# Refining a minibinder against PrtN, swap by swap

The target is the pyocin activator protein PrtN from Pseudoalteromonas luteoviolacea. Its binding site is mostly helical, with positively charged side chains flanking a tryptophan and a histidine.

Target sequence: MSAVSGNLPSGSTHSDSGKPDFEKVLVAKYGVLIPPAEVWRVLGYPSHNAYRKAIQKKELPIPVFQINNRKGRFAFSIDVANWMNRIWEEKVTKNI

Starting minibinder, 93 residues: SSLTPEELAYFKSLLKSELAKELGLDESKIIVDLDVEDAVLYVESDKGNQFELNANNPEESENLEGSEEDMAKALEIFKEIFGEIKEVLKAKQ

Predicted starting complex, target first:
């Protein structure tokens, strides 16, 4: 049984930008919180000290925070994903 | 004054060697990132250790990943070697 109308399947794969779902990717790998050991690499810093200096200068692109006496700074995967979406819009969409 | 690139390379190599000996690690798989101005050392190993060590304010050191025992050993090594770094810097004044 198949009902055919004006809504063909090709429209269901349509993506406005072809952009990856960054939040889904990050959550699959880290969960909803990115642990301190990974945050600086996920943000693309070339070294941990570069990341530490960025914190001191208040230049991080997202919030990072301590949790309940746990050492180091966490980040929410959604905040990283939103940051990646902003980069995509600025750097990739403008080139298209 | 500051350390020359050669002096910095020497102390990084010394840190890797001593950390490898004390923690039982492969020296070639230890990553160190030394900030002489702040007296901070980042350490990463293939066994998953990740420490941020502060020689001037040891209580600010952070165990990002790894055992507290390993971090304590790494911190003592860094404090000792940073003492040597300070002597080199003092000699340049």
């Amino acid at each position: 049984m198949s009902a055919v109308s004006g809504n063909l399947p090709s429209g269901s794969t349509h993506s406005d930008s072809g952009k990856p779902d960054f939040e889904k990717v990050l959550v699959a790998k880290y969960g909803v919180l990115i642990p301190p050991a990974e945050v600086w690499r996920v943000l693309g810093y070339p070294s941990h000290n570069a990341y530490r200096k960025a914190i001191q200068k208040k230049e991080l692109p997202i919030p990072v925070f301590q949790i309940n006496n746990r050492k180091g700074r966490f980040a929410f995967s959604i905040d990283v994903a939103n940051w990646m979406n902003r980069i995509w819009e600025e750097k990739v969409t403008k080139n298209i | 004054s500051s350390l020359t690139p050669e002096e910095l390379a020497y102390f990084k190599s010394l840190l890797k060697s001593e950390l490898a000996k004390e923690l039982g690690l492969d020296e070639s798989k230890i990553i160190v990132d030394l900030d002489v101005e702040d007296a901070v050392l980042y350490v990463e190993s293939d066994k998953g250790n990740q420490f941020e060590l502060n020689a001037n304010n040891p209580e600010e050191s952070e165990n990002l990943e790894g055992s507290e025992e390993d971090m304590a050993k790494a911190l003592e090594i860094f404090k000792e070697i940073f003492g040597e770094i300070k002597e080199v810097l003092k000699a340049k004044q």

The binder meets this site mainly with its strands. Its Tyr42 rests against target Trp40 and His48, while its Asp35, Asp38 and Glu44 pair with the surrounding positive charges.

All structures and binding changes here are computed, and none has been checked by measurement. Each step modifies the template, meaning the best design so far.

## Step 1: D35T/Y42A/E52N

Binder Asp35 forms salt bridges with target Arg52 and Lys53. Binder Tyr42 covers target Trp40 and His48, and binder Glu52 also touches that histidine. The predicted call is much weaker binding. No reliable pose emerges, plausibly because charge pairing and ring packing disappear together.

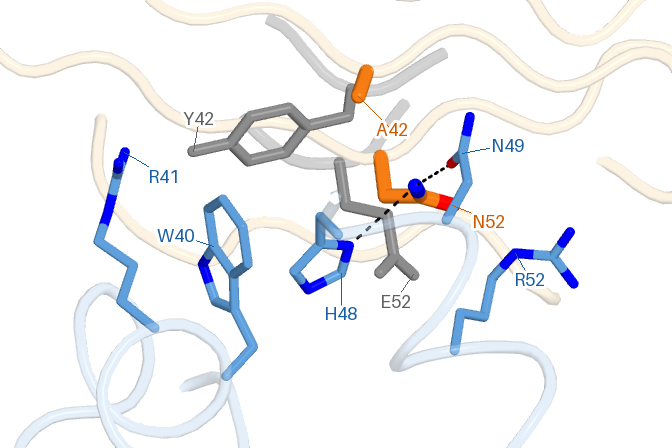
Binder swaps E52N and Y42A near target Trp40, His48 and Arg52, with old side chains gray, new ones orange and target residues blue. Dashes in these pictures mark polar contacts in a single prediction; the description keeps to bonds found in a majority of the models.

## Step 2: D33N/Y42N/Q50L

Binder Asp33 hydrogen-bonds to target Ser47 and Asn49, Tyr42 covers the two target rings, and Gln50 lies against target Ala37. Versus the template, this variant is predicted to be by far the weaker binder. It cannot be placed with confidence. Losing the aromatic ring is one possible cause.

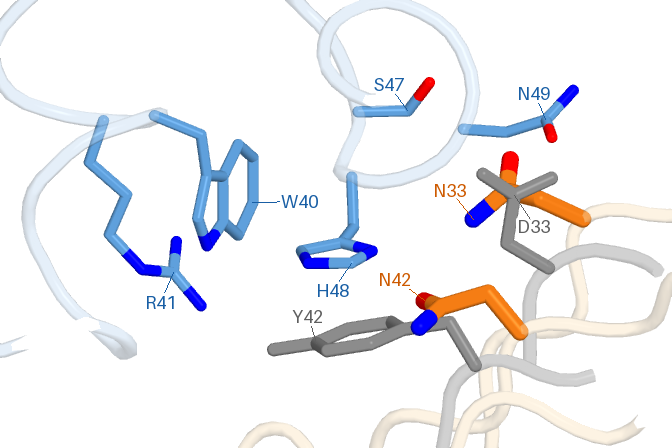
D33N and Y42N beside target Trp40, Ser47, His48 and Asn49.

## Step 3: L34I/E52I/S61D

Binder Leu34 grazes target Asn49, Glu52 leans on target His48, and Ser61 has no lasting contact. In the model, the variant engages PrtN about as strongly as the template, which stays.

Ile52 still meets target His48, suggesting that this contact needs no charge. Asp61 brushes target Lys71, but binder Asp33 loses a hydrogen bond to the target backbone and binder Leu64 leaves target His48.

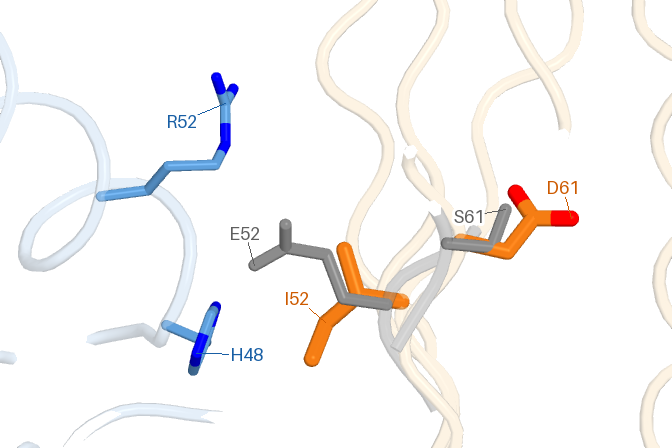
E52I and S61D, shown with target His48 and Arg52.

## Step 4: D33Y/D35W/L64Q

Binder Asp33 and Asp35 make polar contacts along the target from Ser47 to Lys53, and Leu64 touches target His48. The variant shows sharply reduced predicted binding. It has no dependable pose, perhaps because bulky rings fit poorly where short acids supplied hydrogen bonds and charge.

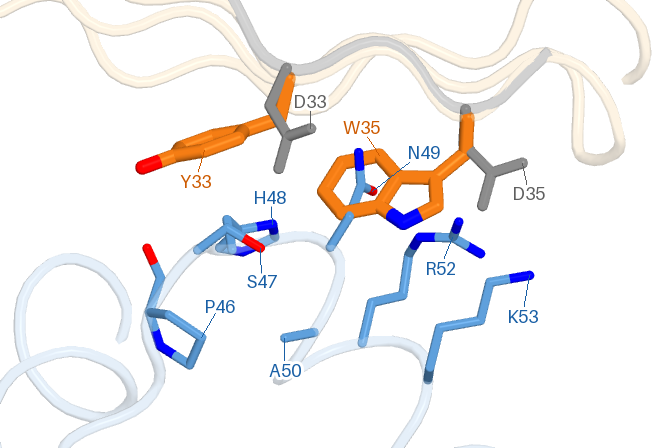
D35W and D33Y laid onto the template's pose, near target Asn49, Arg52 and Lys53.

## Step 5: N63Q

Binder Asn63, on the fourth strand, just reaches target Lys71. The variant is expected to bind about as strongly and is not kept. The longer glutamine settles against that lysine, apparently with little benefit.

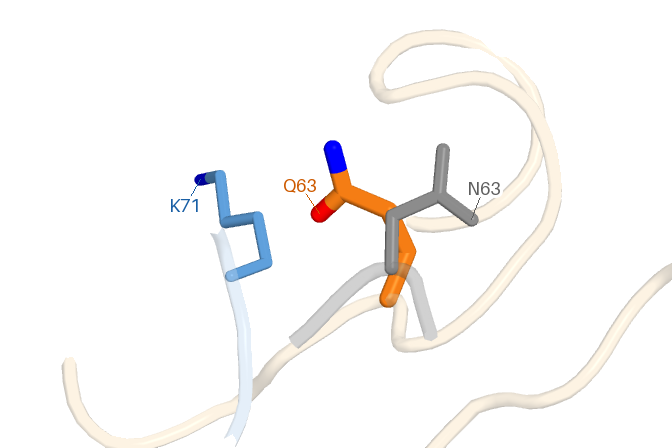
N63Q next to target Lys71.

## Step 6: E37D/E52K/S61T

Binder Glu37 skims target Lys53 from a loop, Glu52 contacts target His48, and Ser61 has no steady partner. Under these swaps, computed affinity moves steeply downward, and the pose becomes uncertain. Since isoleucine was tolerated at binder position 52, the suspect is a new positive charge facing a basic surface.

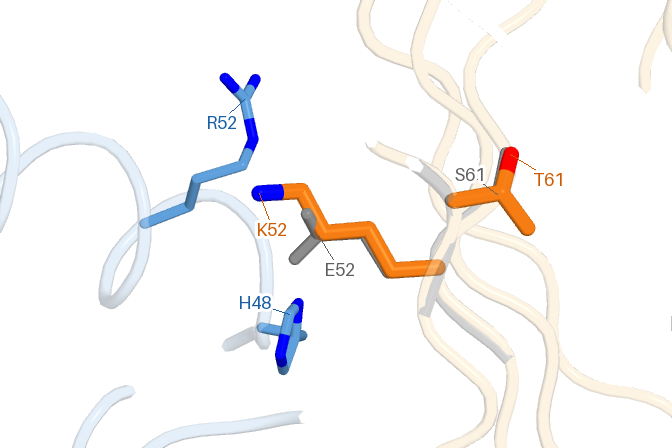
E52K and S61T overlaid on the template's pose, with target His48 and Arg52.

## Step 7: D33L/D38K/Y42N

Binder Asp33 bonds to target Ser47 and Asn49, Asp38 pairs with target Arg52 and Lys53, and Tyr42 covers the target rings. The prediction is a large loss of binding. No convincing complex forms. Charge reversal, lost hydrogen bonds and the missing ring could each contribute.

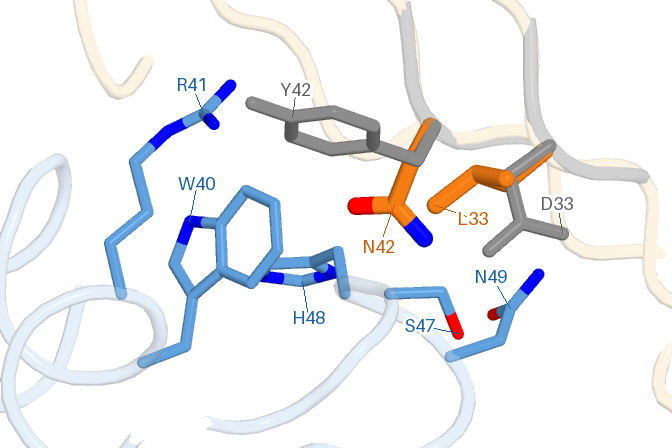
D33L and Y42N placed on the template's pose, by target Trp40, His48 and Asn49.

## Step 8: L34G

Binder Leu34, on the first strand, has only a glancing contact with target Asn49. Against the template, the variant is the weaker binder in the prediction. Its placement is unreliable. Flexible glycine may loosen the strand that presents binder Asp33 and Asp35.

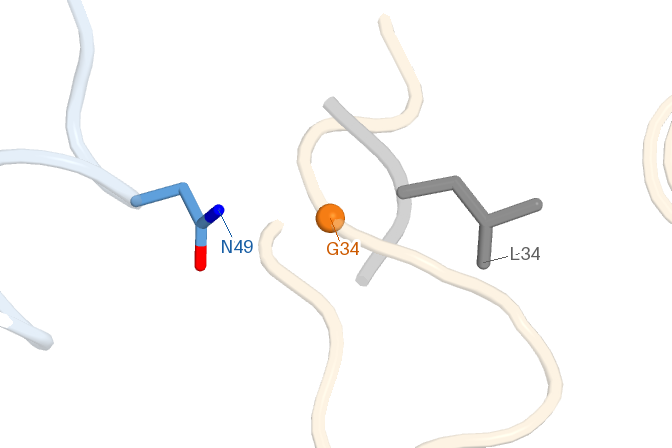
L34G near target Asn49.

## Step 9: E65A/E87A/K90E

Binder Glu65 lies on the fourth strand, and Glu87 and Lys90 on the second helix, none in steady contact with PrtN. The modelled variant engages the target more strongly and becomes the template.

The new side chains make no lasting contact either, although binder Leu64 now also reaches target Ala37. The benefit may be indirect and cannot be assigned to one swap.

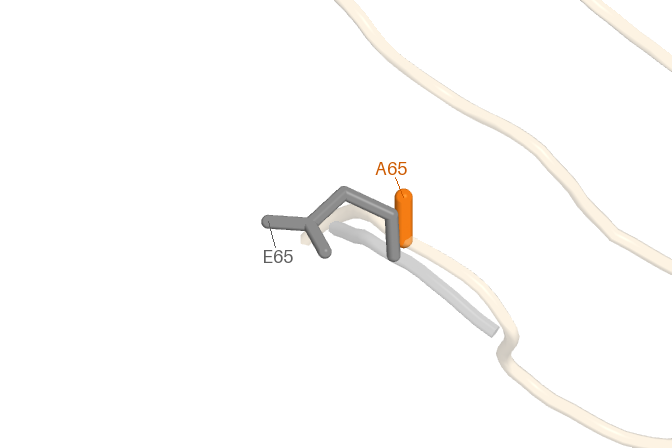
E65A, with no target residue close enough to draw.

## Step 10: D33P/V40L/E62D/L64I

Binder Asp33 bonds to target Asn49 partly through its backbone, and Val40 sits against target Arg52. Binder Glu62 skirts the target loop around Gly72, while Leu64 contacts target Ala37 and His48. The variant shows greatly reduced computed binding, with no trustworthy pose. Proline, which lacks a backbone NH and suits strands poorly, is a plausible culprit.

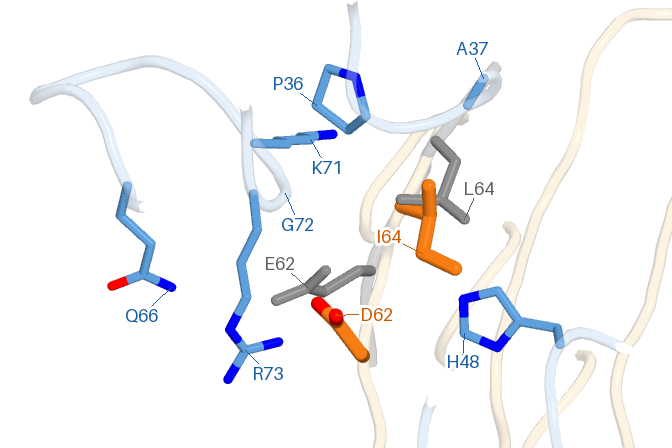
L64I and E62D among target Ala37, His48, Lys71 and Gly72.

## Step 11: L34R/D35E/E52L

Binder Leu34 brushes target Asn49, Asp35 bridges target Arg52 and Lys53, and Glu52 meets target His48. The variant is predicted to bind far less strongly. Its pose is unresolved. The basic site may repel arginine, or the longer acid may misalign the salt bridges.

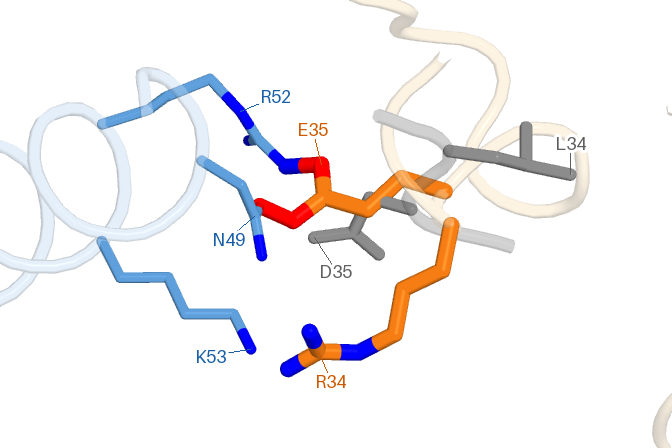
D35E and L34R facing target Asn49, Arg52 and Lys53.

## Step 12: L19I/Y42F/N63Q

Binder Leu19, in the first helix, has no stable target contact. Tyr42 lies on target Trp40 and His48, and Asn63 grazes target Lys71. With these swaps, predicted affinity moves upward, and all three carry forward.

Phe42 keeps both ring contacts. Binder Gln50 gains a hydrogen bond to the backbone of target Ala37, and binder Glu52 reaches target Arg52. In exchange, binder Asp33 loses its bond to the backbone of target Asn49, and binder Leu64 leaves target Ala37. N63Q alone was neutral earlier, so removing the tyrosine hydroxyl may be what helps, though L19I cannot be excluded.

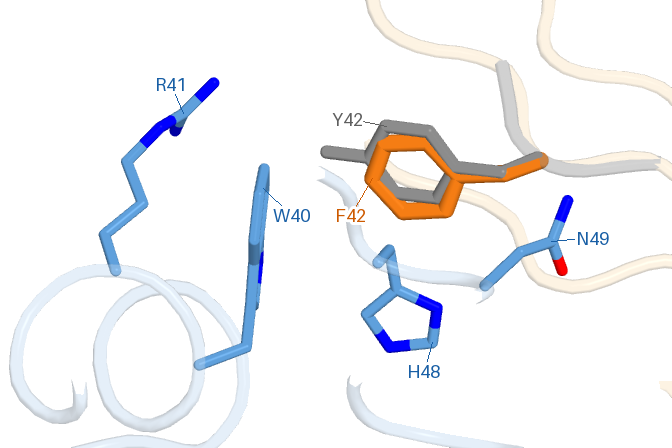
Y42F beside target Trp40 and His48.

## Step 13: E62I

Binder Glu62, on the fourth strand, only skims target Gln66 and Gly72. The predicted call is enhanced binding, so the swap joins the template.

Ile62 rests against target Lys71, and binder Leu64 regains target Ala37. Isoleucine favors strands and can pack along a lysine's hydrocarbon stem, which may seat this edge better.

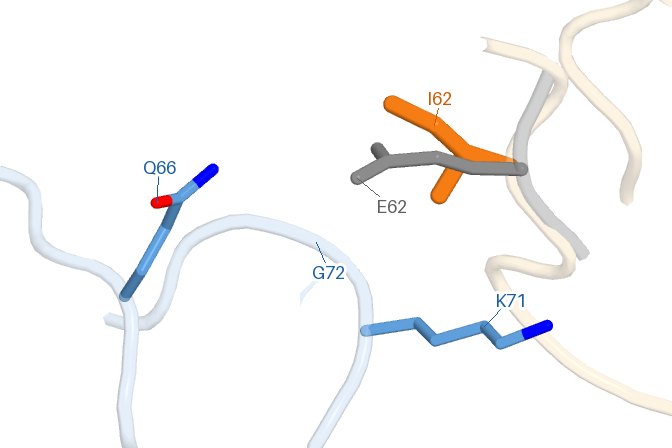
E62I near target Gln66, Lys71 and Gly72.

## Step 14: A65G

Binder Ala65 now lightly touches target Ala37. Versus the template, the variant is expected to be a much weaker binder. That touch disappears, and binder Gln50 loses its hydrogen bonds to target Trp40 and the Ala37 backbone. Glycine probably loosens the sheet, with effects beyond its own position.

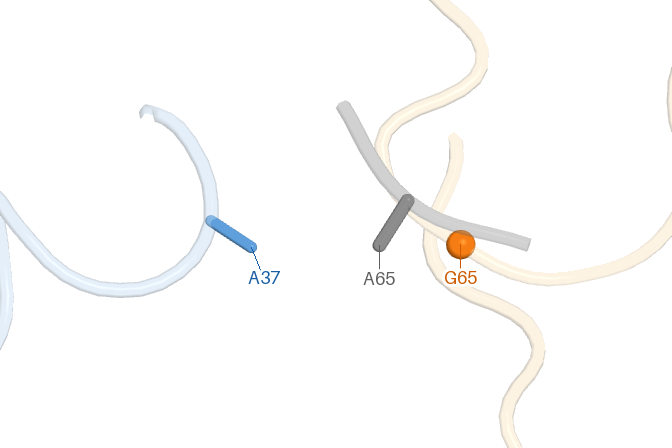
A65G next to target Ala37.

## Step 15: L8Q/K12S/S45D/E80K

Binder Leu8, Lys12 and Glu80 sit in helices and Ser45 in the second strand, all without steady target contact. The variant is modelled to engage PrtN more strongly and becomes the template.

The new residues also stay off the target, but binder Gln63 gains a hydrogen bond to target Lys71. The contacts do not reveal which swap is responsible.

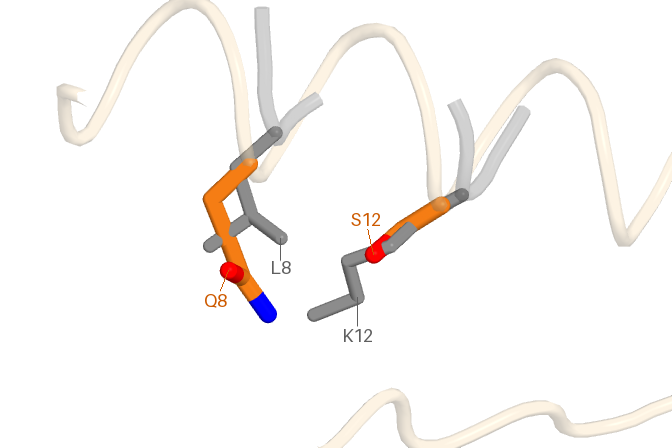
L8Q and K12S, with no target residue near enough to show.

## Step 16: F42V

Binder Phe42 spans target Trp40 and His48 from the second strand. The variant shows reduced predicted binding. Val42 keeps the histidine but loses the tryptophan, presumably because it is too short. A new hydrogen bond from binder Asp38 to target Gln56 does not compensate.

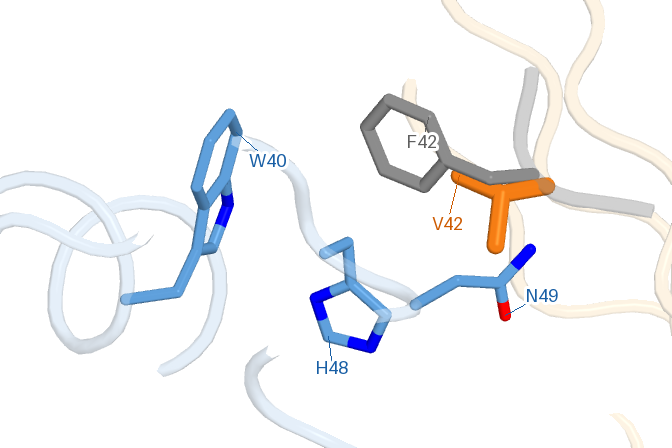
F42V with target Trp40, His48 and Asn49.

## Step 17: L34G/E37D/F42Y

Binder Leu34 and Glu37 graze target Asn49 and Lys53 respectively, and Phe42 covers the target rings. The variant is expected to bind much less strongly, and no credible pose remains. L34G is the leading suspect, since it hurt alone, whereas tyrosine supported a pose in earlier templates.

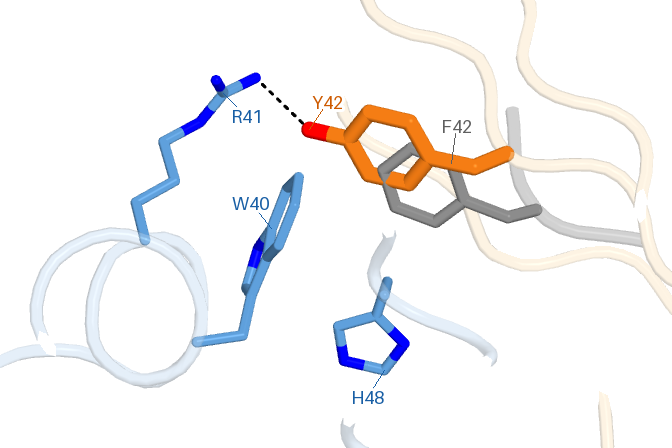
F42Y near target Trp40, Arg41 and His48.

## Step 18: E44D

Binder Glu44, on the second strand, forms a salt bridge with target Arg41. Under E44D, computed affinity moves downward. The bridge survives, so the contacts alone do not explain the drop. The shorter acid may reach with poorer geometry.

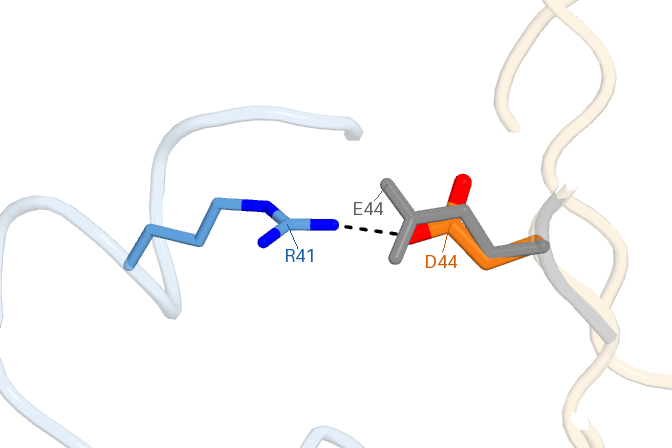
E44D opposite target Arg41.

## Step 19: D38Q/E44W/Q50V

Binder Asp38 pairs with target Arg52 and Lys53, Glu44 pairs with target Arg41, and Gln50 bonds to target Ala37 and Trp40. The predicted call is severely reduced binding. The complex cannot be modelled confidently, likely because salt bridges and hydrogen bonds are removed across the site.

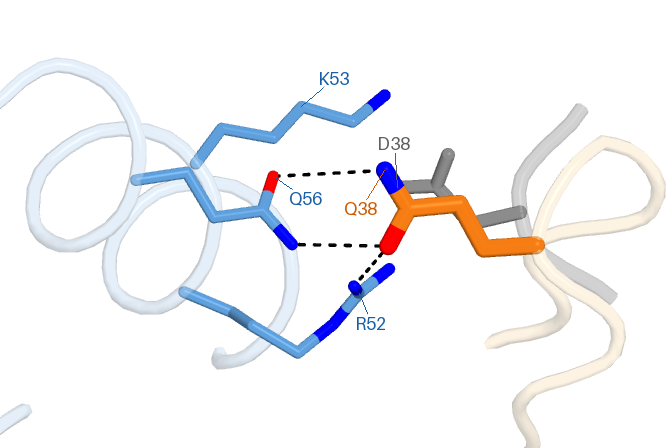
D38Q by target Arg52, Lys53 and Gln56.

## The resulting design

The best design is the template from step 15, which also carries the swaps from steps 9, 12 and 13. It has a confidently modelled interface and is predicted to bind far better than the start.

Final sequence: SSLTPEEQAYFSSLLKSEIAKELGLDESKIIVDLDVEDAVLFVEDDKGNQFELNANNPEESIQLAGSEEDMAKALEIFKKIFGEIKAVLEAKQ

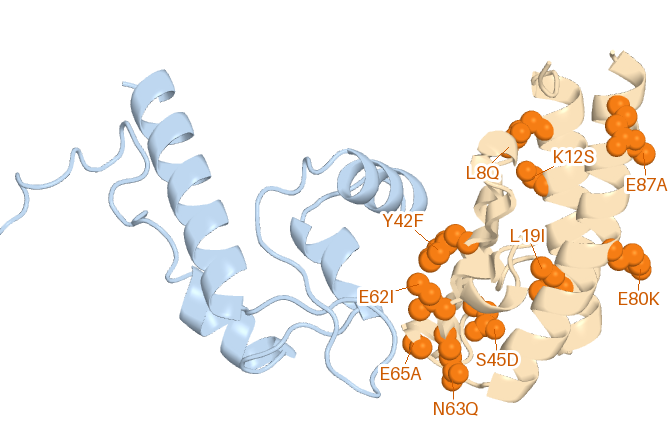
The whole final complex, with the target pale blue, the binder pale orange and side chains that differ from the start as orange spheres.

## What PrtN wants from a binder

The predictions favor an aromatic ring at binder position 42, spanning target Trp40 and His48. Phenylalanine beats valine and may beat tyrosine.

Around it they favor acids: binder Asp35 and Asp38 for target Arg52 and Lys53, and glutamate over aspartate at 44 for target Arg41. Binder Asp33, Gln50, Glu52 and Gln63 supply hydrogen bonds to target Asn49, Trp40, His48 and Lys71 respectively. Most of these positions were changed only in groups, so their individual needs are inferred.

Nonpolar side chains complete the face, with binder Val40 on target Arg52 and binder Leu64 on target Ala37 and His48. Isoleucine is favored over glutamate at 62, although its lysine contact does not clearly persist in the final model.

The predictions argue against glycine at binder strand positions 34 and 65 and, less certainly, against new positive charges facing the site or bulky replacements for the acids that form salt bridges.